# Tuning a minibinder against nucleoside diphosphate kinase

The target is nucleoside diphosphate kinase: MERTLVIVKPDGIKRGLIGEVISRYERKGLKIVECRMIEADKATLEKHYIEHREKPFYEELVSYMMGGSIMVMIVEGNNAIKLVRNINGKTNPVDAEPGTIRGDFANTMTENIVHASDSVEAAEREISIWF

The starting binder is a helical protein of 65 residues: SKFEEYIEMFREQGMDEMMEMFEKMAEKYEKKFYEKNGGGSEEEIDELIEEVYENFMEMMKILQQ

Co-folded model of the target and the binder:
Amino acid sequence: MERTLVIVKPDGIKRGLIGEVISRYERKGLKIVECRMIEADKATLEKHYIEHREKPFYEELVSYMMGGSIMVMIVEGNNAIKLVRNINGKTNPVDAEPGTIRGDFANTMTENIVHASDSVEAAEREISIWF
Amino acid sequence: SKFEEYIEMFREQGMDEMMEMFEKMAEKYEKKFYEKNGGGSEEEIDELIEEVYENFMEMMKILQQ
């Protein structure tokens, strides 16, 4: 069974959307196999964003994600990586279709509720980082 | 200035969080520029701010994923 990493971002938690996010994955026939509420530390965020370590904004990128609670989840199922991303919708909420998490609940570029791994390789790496 | 143009753009669109993040990033880049070069013309600073804006927008796309 394919696995992907999902993060409910601080704005999703603040808006009380954890249950809504989980419900949409489960209604699609996906399984939540791990679920943690945490505050991310710097070392973990540095690993998460390591692909961008040579970018001039790397420190800003890592720092922006610190300072709030997140929920990290492992979601499992057939085609889980693509299905989760389809359920989430396009990353810019203005472009996200109605019926997706971002299309239904997000309206600003900075608060788009969820993160999900974008490939098998990313999912394996991100799961090892967060779990 | 390019800095003021981008700040006003964010303000008009109600993007206060992005505006504050952009300001902080621009201040860091300007500080590094002055430390390296000892100063700069208005044109050099505008070119730097264009680079900052491009980097900022790339960072925002990454954070949105």
């Amino acid at each position: 069974m394919e696995r992907t990493l999902v993060i409910v971002k601080p704005d999703g938690i603040k808006r009380g959307l954890i249950g809504e996010v989980i419900s949409r994955y489960e209604r699609k026939g996906l399984k939540i196999v791990e679920c943690r509420m945490i505050e991310a530390d710097k070392a973990t965020l540095e690993k998460h964003y390591i692909e961008h370590r040579e970018k001039p904004f790397y420190e800003e990128l890592v720092s922006y994600m610190m300072g709030g609670s997140i929920m990290v989840m492992i979601v499992e199922g057939n085609n889980a990586i693509k299905l989760v991303r389809n359920i989430n919708g396009k990353t810019n909420p203005v472009d996200a279709e109605p019926g997706t998490i971002r299309g239904d609940f997000a309206n600003t570029m900075t608060e788009n509720i969820v993160h999900a791994s974008d490939s098998v390789e990313a999912a394996e790496r991100e799961i090892s980082i967060w779990f | 200035s390019k800095f003021e143009e981008y700040i006003e753009m964010f303000r008009e669109q109600g993007m206060d969080e992005m505006m504050e993040m952009f300001e902080k990033m621009a201040e860091k880049y300007e500080k590094k520029f002055y430390e390296k070069n000892g100063g700069g013309s208005e044109e050099e600073i505008d070119e730097l701010i264009e680079e900052v804006y491009e980097n900022f927008m790339e960072m925002m796309k990454i954070l949105q994923q």

The site on the target includes a largely hydrophobic stretch (Tyr49, Phe57, Leu61 and Tyr64), bordered by the charged Lys55, Glu59 and Glu60. It also takes in a loop running from Thr108 to Asn112, with Lys9 and His115 nearby. The binder meets it with its second and third helices and its C-terminus.

Every structure and every effect on binding here comes from computer prediction, not experiment. Each round makes replacements in the best design so far, the current lead, and is judged against it.

## Round 1: p.Tyr29Trp/p.Leu63Ile

Is the target predicted to be bound less tightly after p.Tyr29Trp/p.Leu63Ile? No, more tightly, and this becomes the current lead.

In the binder's second helix, Tyr29 only grazes the target's Pro56 and Phe57. The larger tryptophan rests against Pro56 and donates a hydrogen bond to the target's Glu60. In the third helix, Ile63 keeps leucine's backbone hydrogen bond to the target's Lys9 and its contact with Leu61 and Tyr64, but loses Met65. Tryptophan looks the likelier contributor, though neither replacement is tested alone.

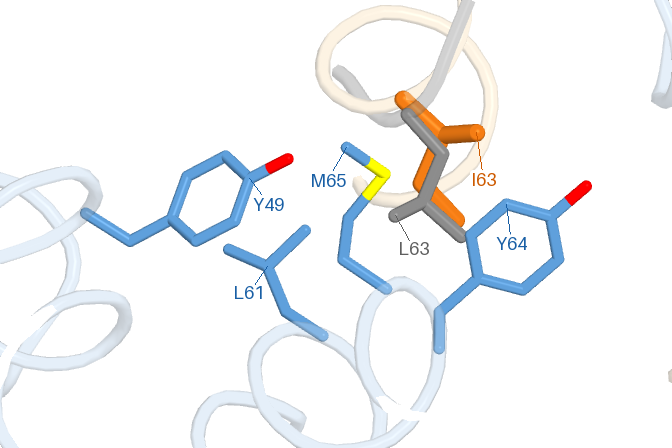
The p.Leu63Ile replacement, old side chain in gray and new in orange, with the target's Tyr49, Leu61, Tyr64 and Met65 in blue. Here and below, any dashes link polar atoms that lie close in one sampled model; the description keeps to bonds found in a majority of the models.

## Round 2: p.Gln64Met

Would p.Gln64Met help or hurt the modelled interaction? Neither, really, so the current lead stands.

Gln64, at the end of the binder's third helix, hydrogen-bonds to the backbone of the target's Met109. Methionine cannot make that bond, but it still touches Met109 and keeps the main-chain bond to the target's Asn112. The side-chain bond seems dispensable.

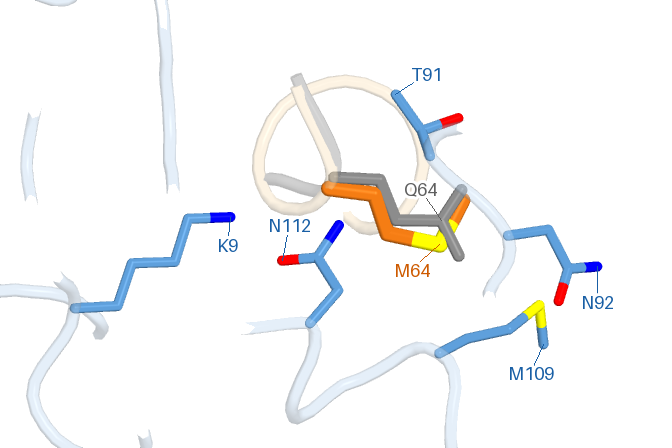
The p.Gln64Met replacement beside the target's Thr91, Met109 and Asn112.

## Round 3: p.Glu58Arg/p.Gln65Met

Does p.Glu58Arg/p.Gln65Met favour or disfavour binding? It disfavours predicted binding, and the pair is dropped.

Glu58, in the binder's third helix, forms a salt bridge with the target's Lys55. Arginine still touches the target's Phe57 but loses the bridge and brings the same charge as the lysine. The binder's terminal residue 65 bonds to the target's His115 through its backbone either way. Charge reversal is therefore the more plausible cause, though it is not isolated.

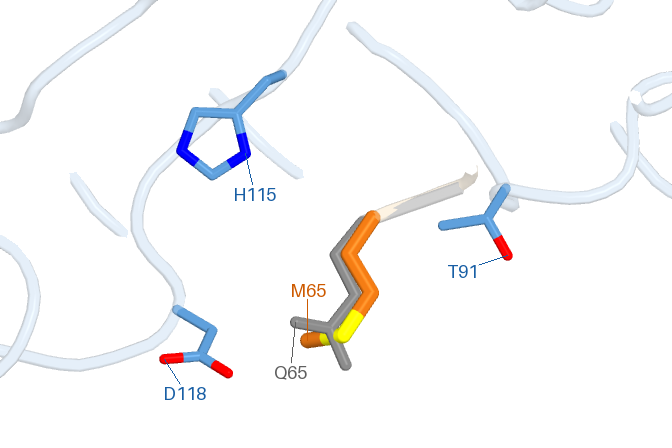
The p.Gln65Met replacement with the target's Thr91, His115 and Asp118.

## Round 4: p.Gln64Glu

Should we expect looser binding after p.Gln64Glu? No, it is predicted to be about equally tight, and glutamine stays.

Glutamate gives up both the hydrogen bond and the contact with the target's Met109 and lies against Thr91 instead. The binder's backbone bond to the target's Asn112 survives, which may explain why a new charge matters so little.

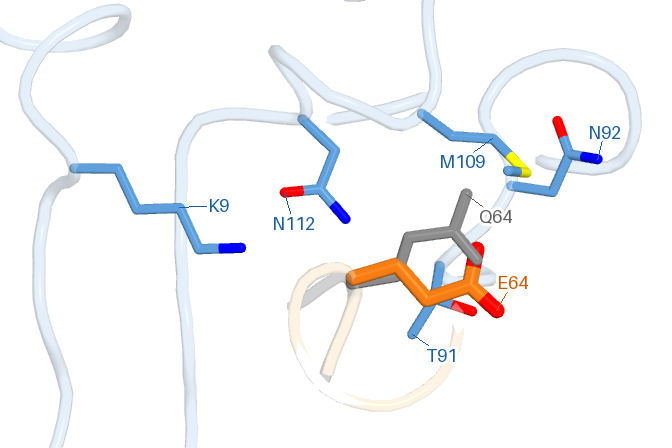
The p.Gln64Glu replacement near the target's Thr91, Met109 and Asn112.

## Round 5: p.Glu17Ile/p.Met18Glu

Would p.Glu17Ile/p.Met18Glu help or hurt? It helps in the prediction, and both replacements enter the current lead.

These neighbours in the binder's second helix face the target's loop. Glu17 hydrogen-bonds to the target's Thr110 but sits near the like-charged Glu111. Isoleucine removes that repulsion and touches both residues. At binder position 18, glutamate keeps methionine's contact with the target's Met109 and Thr110, and adds hydrogen bonds to their backbone and to the Thr110 side chain.

In effect, the acid moves from beside another acid to a spot with hydrogen-bond donors. The binder's Met15 and Met60 also reach the target's Met109, while its Met25 leaves Phe57. How the pair shares the credit is unclear.

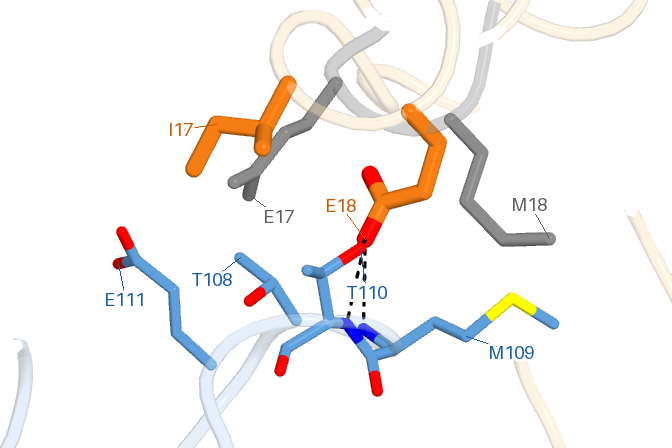
The p.Glu17Ile/p.Met18Glu pair against the target's Thr108, Met109, Thr110 and Glu111.

## Round 6: p.Glu18Lys/p.Glu58Gln

Is p.Glu18Lys/p.Glu58Gln favourable or unfavourable? It is strongly unfavourable to modelled binding, and neither replacement is kept.

The binder's Lys18 still touches the target's Met109 and Thr110, but its amine cannot accept hydrogen bonds as glutamate does. Its neutral Gln58 loses the salt bridge to the target's Lys55. The binder's Met15, Met57 and Met60 also lose touch with Met109. With both acids removed together, the damage cannot be apportioned.

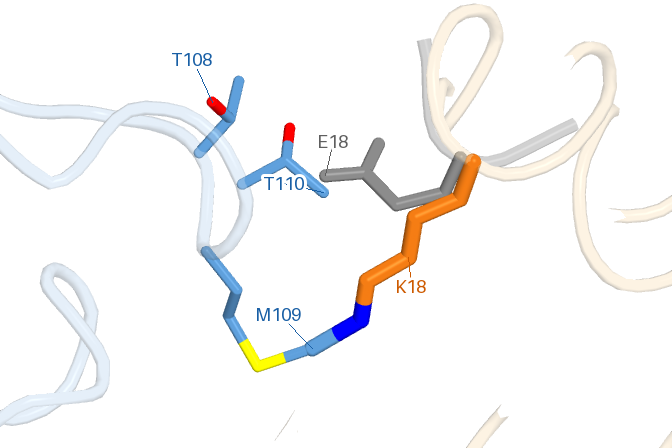
The p.Glu18Lys replacement facing the target's Thr108, Met109 and Thr110.

## Round 7: p.Glu18Phe/p.Lys28His

Does the predicted grip weaken with p.Glu18Phe/p.Lys28His? Yes, by a large margin, so the current lead is unchanged.

The binder's Phe18 lies against the target's Met109 and Thr110 without hydrogen-bonding to either. Further along the second helix, Lys28 forms salt bridges with the target's Glu59 and Glu60, whereas the shorter, mostly neutral histidine offers just a hydrogen bond to Glu60. Either loss could contribute.

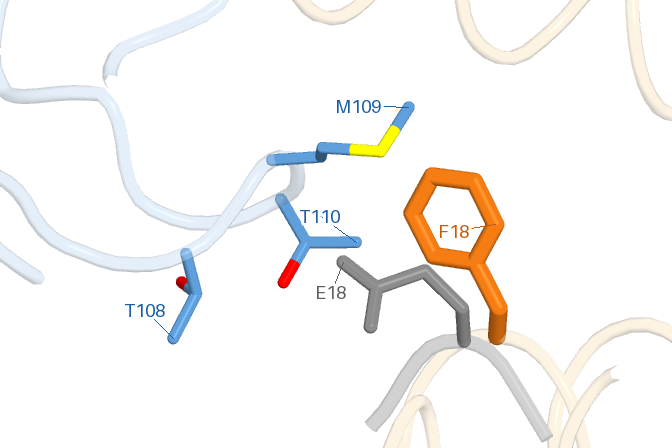
The p.Glu18Phe replacement next to the target's Thr108, Met109 and Thr110.

## Round 8: p.Met60Ile

Will p.Met60Ile help or hurt the computed interaction? It helps, and Ile60 joins the current lead.

This residue in the binder's third helix touches the target's Met109 and Thr110 both before and after. Elsewhere, the binder's Met25 gains contact with the target's Glu60, while its Lys28 loses the salt bridge there and its Ile17 leaves Thr110. These contacts do not explain the gain. A compact, branched side chain may simply fit the loop better than flexible methionine.

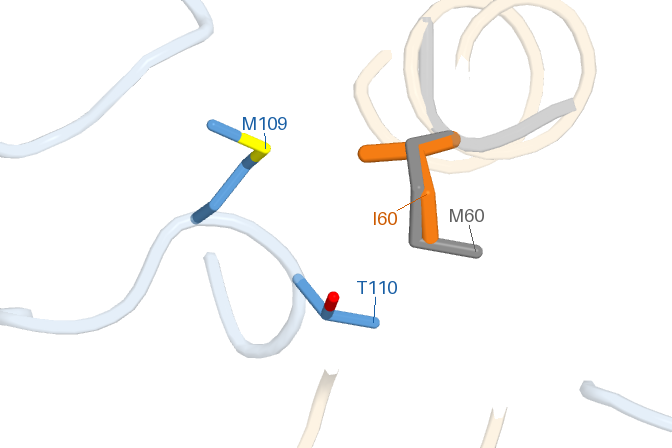
The p.Met60Ile replacement alongside the target's Met109 and Thr110.

## Round 9: p.Gln64Met

On this updated lead, does p.Gln64Met favour or disfavour binding? It is predicted to do neither, and is not adopted.

The binder's Gln64 now touches the target's Thr91, with backbone bonds to Arg102 and Asn112 and a side-chain bond to Met109. Methionine keeps the Asn112 bond, loses the others, and lies against the target's Thr91, Asn92 and Met109. The added packing may offset the lost bonds.

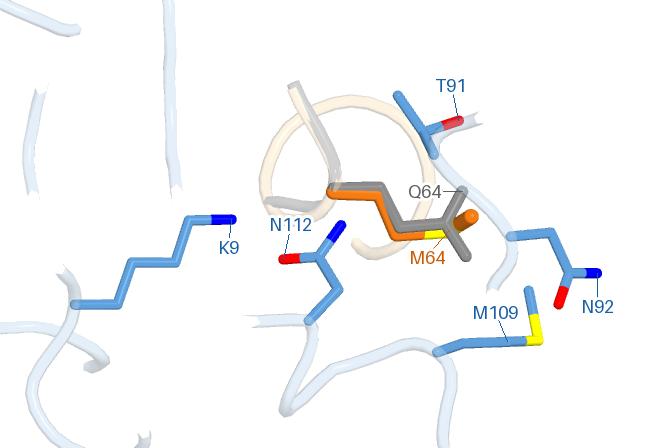
The p.Gln64Met replacement among the target's Thr91, Asn92, Met109 and Asn112.

## Round 10: p.Met59Asn

Is the target expected to be held less tightly after p.Met59Asn? Yes, far less tightly, and methionine stays.

From the binder's third helix, Met59 nestles against the target's Phe57, Glu60 and Leu61. With asparagine, the prediction no longer settles on a trustworthy arrangement of the complex, so there are no new contacts to read. A short, polar side chain probably cannot cover this greasy patch, which suggests that Met59 is an anchor.

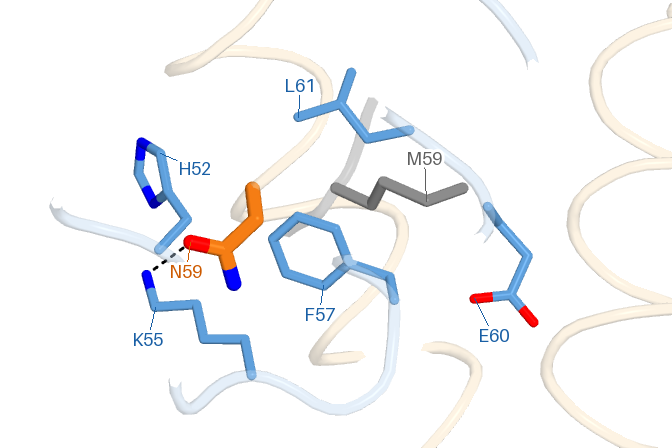
The p.Met59Asn replacement with the target's Phe57, Glu60 and Leu61.

## Round 11: p.Lys61Pro/p.Gln64Met

Would p.Lys61Pro/p.Gln64Met be a help or a hindrance? Neither, according to the prediction, and the current lead carries on.

Binder position 61 has no consistent contact with the target as lysine or proline, and Met64 again trades hydrogen bonds for packing. Proline usually disrupts helices, but may be tolerated this near the end of one.

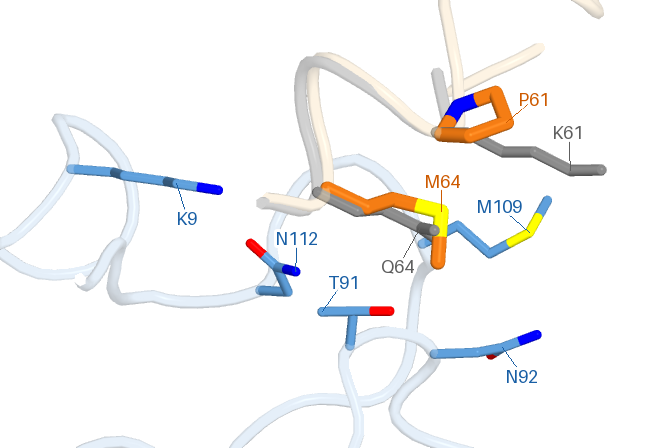
The p.Lys61Pro/p.Gln64Met pair, with the target's Thr91, Asn92, Met109 and Asn112.

## Round 12: p.Ile17Gln

Does p.Ile17Gln work for or against binding? Against it, in the model, so isoleucine remains.

The binder's Ile17 touches the target's Thr108 and Glu111, while glutamine reaches only Glu111. Next door, the binder's Glu18 loses its hydrogen bond to the Thr110 side chain. Since glutamine is uncharged, isoleucine seems to offer more than relief from repulsion: it may fit the loop and help position Glu18.

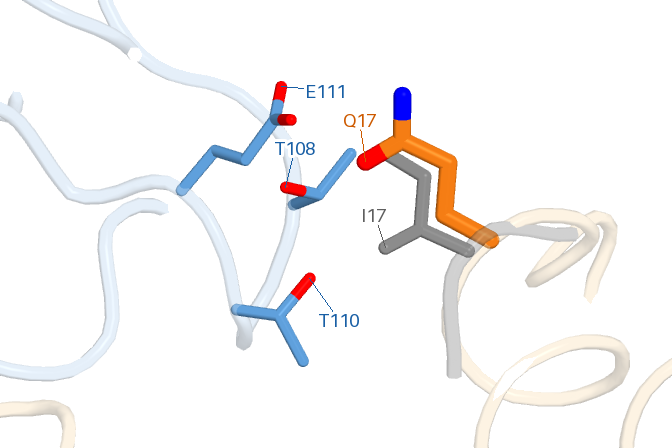
The p.Ile17Gln replacement near the target's Thr108, Thr110 and Glu111.

## Round 13: p.Lys31Arg

Will predicted binding be looser after p.Lys31Arg? No, about the same, and lysine is retained.

Position 31, in the binder's second helix, makes no lasting contact with the target in either form. The charge is also preserved, so the interface has little to notice.

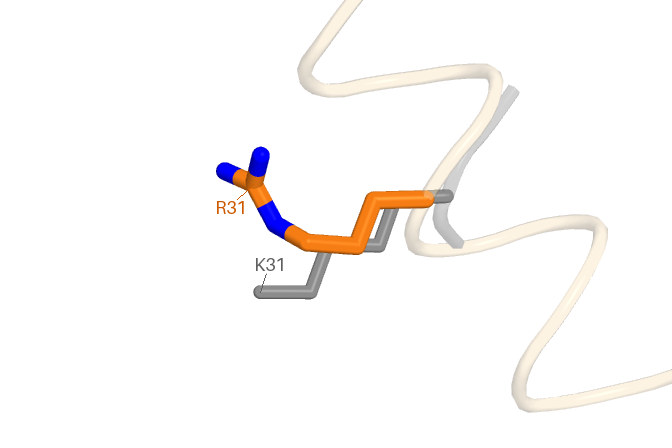
The p.Lys31Arg replacement, with no target residue near enough to draw.

## Round 14: p.Ile60Val

Would p.Ile60Val help or hurt the predicted interaction? Neither, really, and the current lead keeps isoleucine.

The binder's Val60 is one carbon smaller but still touches the target's Met109 and Thr110. Valine and isoleucine both branch close to the backbone, so that shape may matter more here than length.

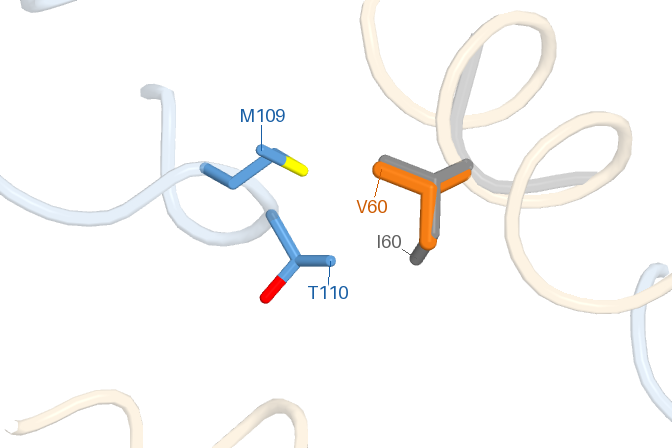
The p.Ile60Val replacement against the target's Met109 and Thr110.

## Round 15: p.Glu50Lys/p.Gln64Met

Does p.Glu50Lys/p.Gln64Met favour or disfavour modelled binding? It does neither, and the pair is set aside.

Position 50, in the binder's third helix, does not reliably reach the target with either charge. The binder's Met64 again lies against the target's Thr91, Asn92 and Met109. Its Met15, Glu18 and Met57 lose their packing against Met109 at no evident net cost.

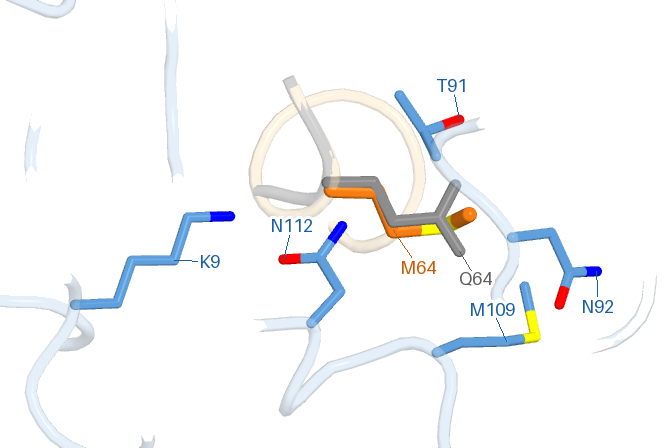
The p.Gln64Met replacement from this pair, beside the target's Thr91, Asn92 and Met109.

## Round 16: p.Glu18Phe

Is the target predicted to be bound less tightly with p.Glu18Phe alone? Yes, much less tightly, and glutamate stays.

The ring touches the target's Met109 and Thr110, but all the hydrogen bonds from the binder's Glu18 to that loop disappear. This replacement is enough for a large loss without any change at the binder's Lys28. Methionine, lysine and phenylalanine all make contact here, so what sets glutamate apart is probably its ability to accept those bonds.

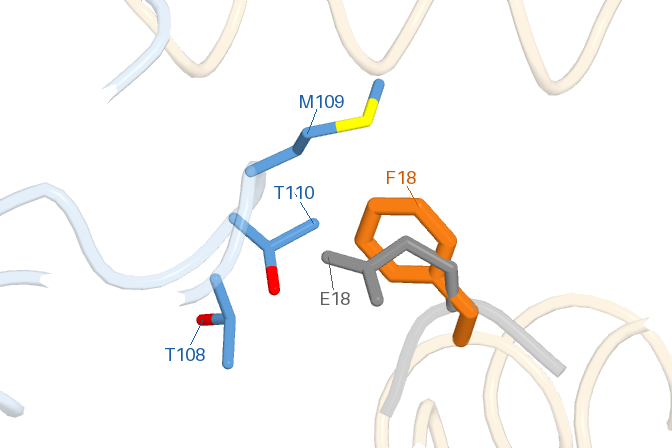
The p.Glu18Phe replacement at the target's Thr108, Met109 and Thr110.

## Round 17: p.Glu23Arg/p.Gln64Met

Will p.Glu23Arg/p.Gln64Met help or hurt? The computed interaction hardly changes, and neither replacement is carried forward.

Position 23, in the binder's second helix, has no regular partner on the target before or after the charge reversal. The binder's Met64 behaves as before, keeping its backbone bond to the target's Asn112.

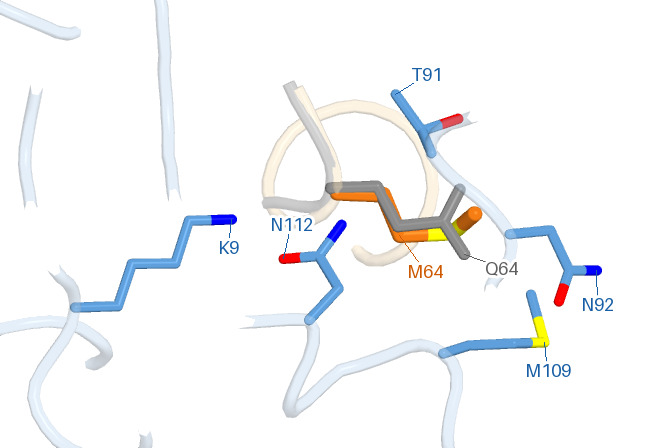
The p.Gln64Met replacement from this pair, near the target's Thr91, Met109 and Asn112.

## Round 18: p.Glu43Ala/p.Gln64Met

Is binding favoured or disfavoured by p.Glu43Ala/p.Gln64Met? Neither, as far as the prediction shows, and the current lead holds.

Glu43, early in the binder's third helix, makes no dependable contact with the target, and nor does alanine. The binder's Met64 repeats its apparently even exchange of hydrogen bonds for packing.

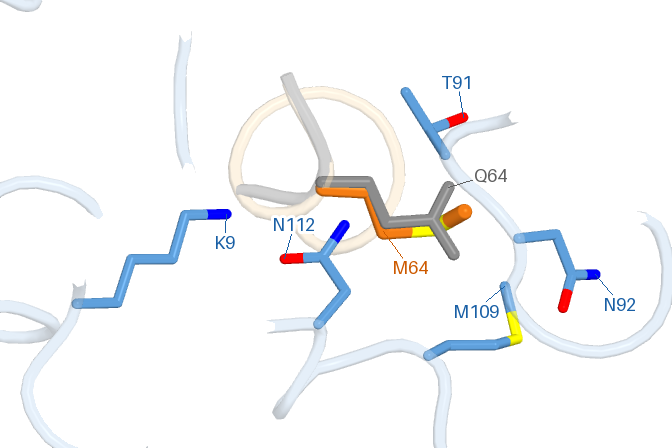
The p.Gln64Met replacement from this pair, with the target's Thr91, Asn92, Met109 and Asn112.

## The resulting design

The best design overall is the lead from round 8: SKFEEYIEMFREQGMDIEMEMFEKMAEKWEKKFYEKNGGGSEEEIDELIEEVYENFMEMIKIIQQ

It carries p.Glu17Ile/p.Met18Glu/p.Tyr29Trp/p.Met60Ile/p.Leu63Ile. Its predicted binding is far better than that of the starting design, and its interface is modelled with confidence.

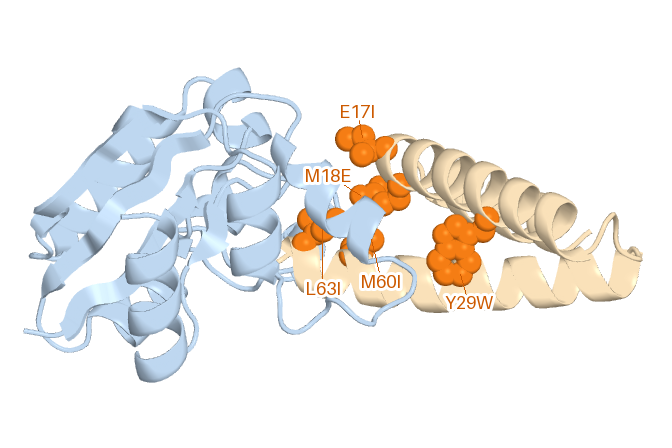
The whole final complex, with the target in pale blue, the binder in pale orange and the side chains that differ from the start as orange spheres.

## What this target wants from a binder

At the target's Thr108 to Glu111 loop, the predictions favour a glutamate at binder position 18, accepting hydrogen bonds from Met109 and Thr110. Around it they favour branched hydrophobic residues: isoleucine at 17, and isoleucine or valine at 60.

Over the target's Phe57 and Leu61, they favour hydrophobic cover from the binder's Met59. The binder's Ile62 shares that patch, though it is never varied. Trp29 and Ile63, favoured as a pair, reach the target's Pro56 and Tyr64 respectively. At the charged rim, the binder's Glu58 and Lys28 pair with the target's Lys55 and Glu59. Both look worth keeping, although each is only changed alongside another residue.

The binder's C-terminus bonds largely through its backbone, and position 64 accepts glutamine, methionine or glutamate. The replacements at binder positions 23, 31, 43, 50 and 61, which lack consistent target contacts, show little predicted effect. The predictions argue against losing the hydrogen-bond acceptor at 18, putting a short polar residue at 59 or glutamine at 17, and probably against placing like charges opposite the target's Lys55 or Glu111.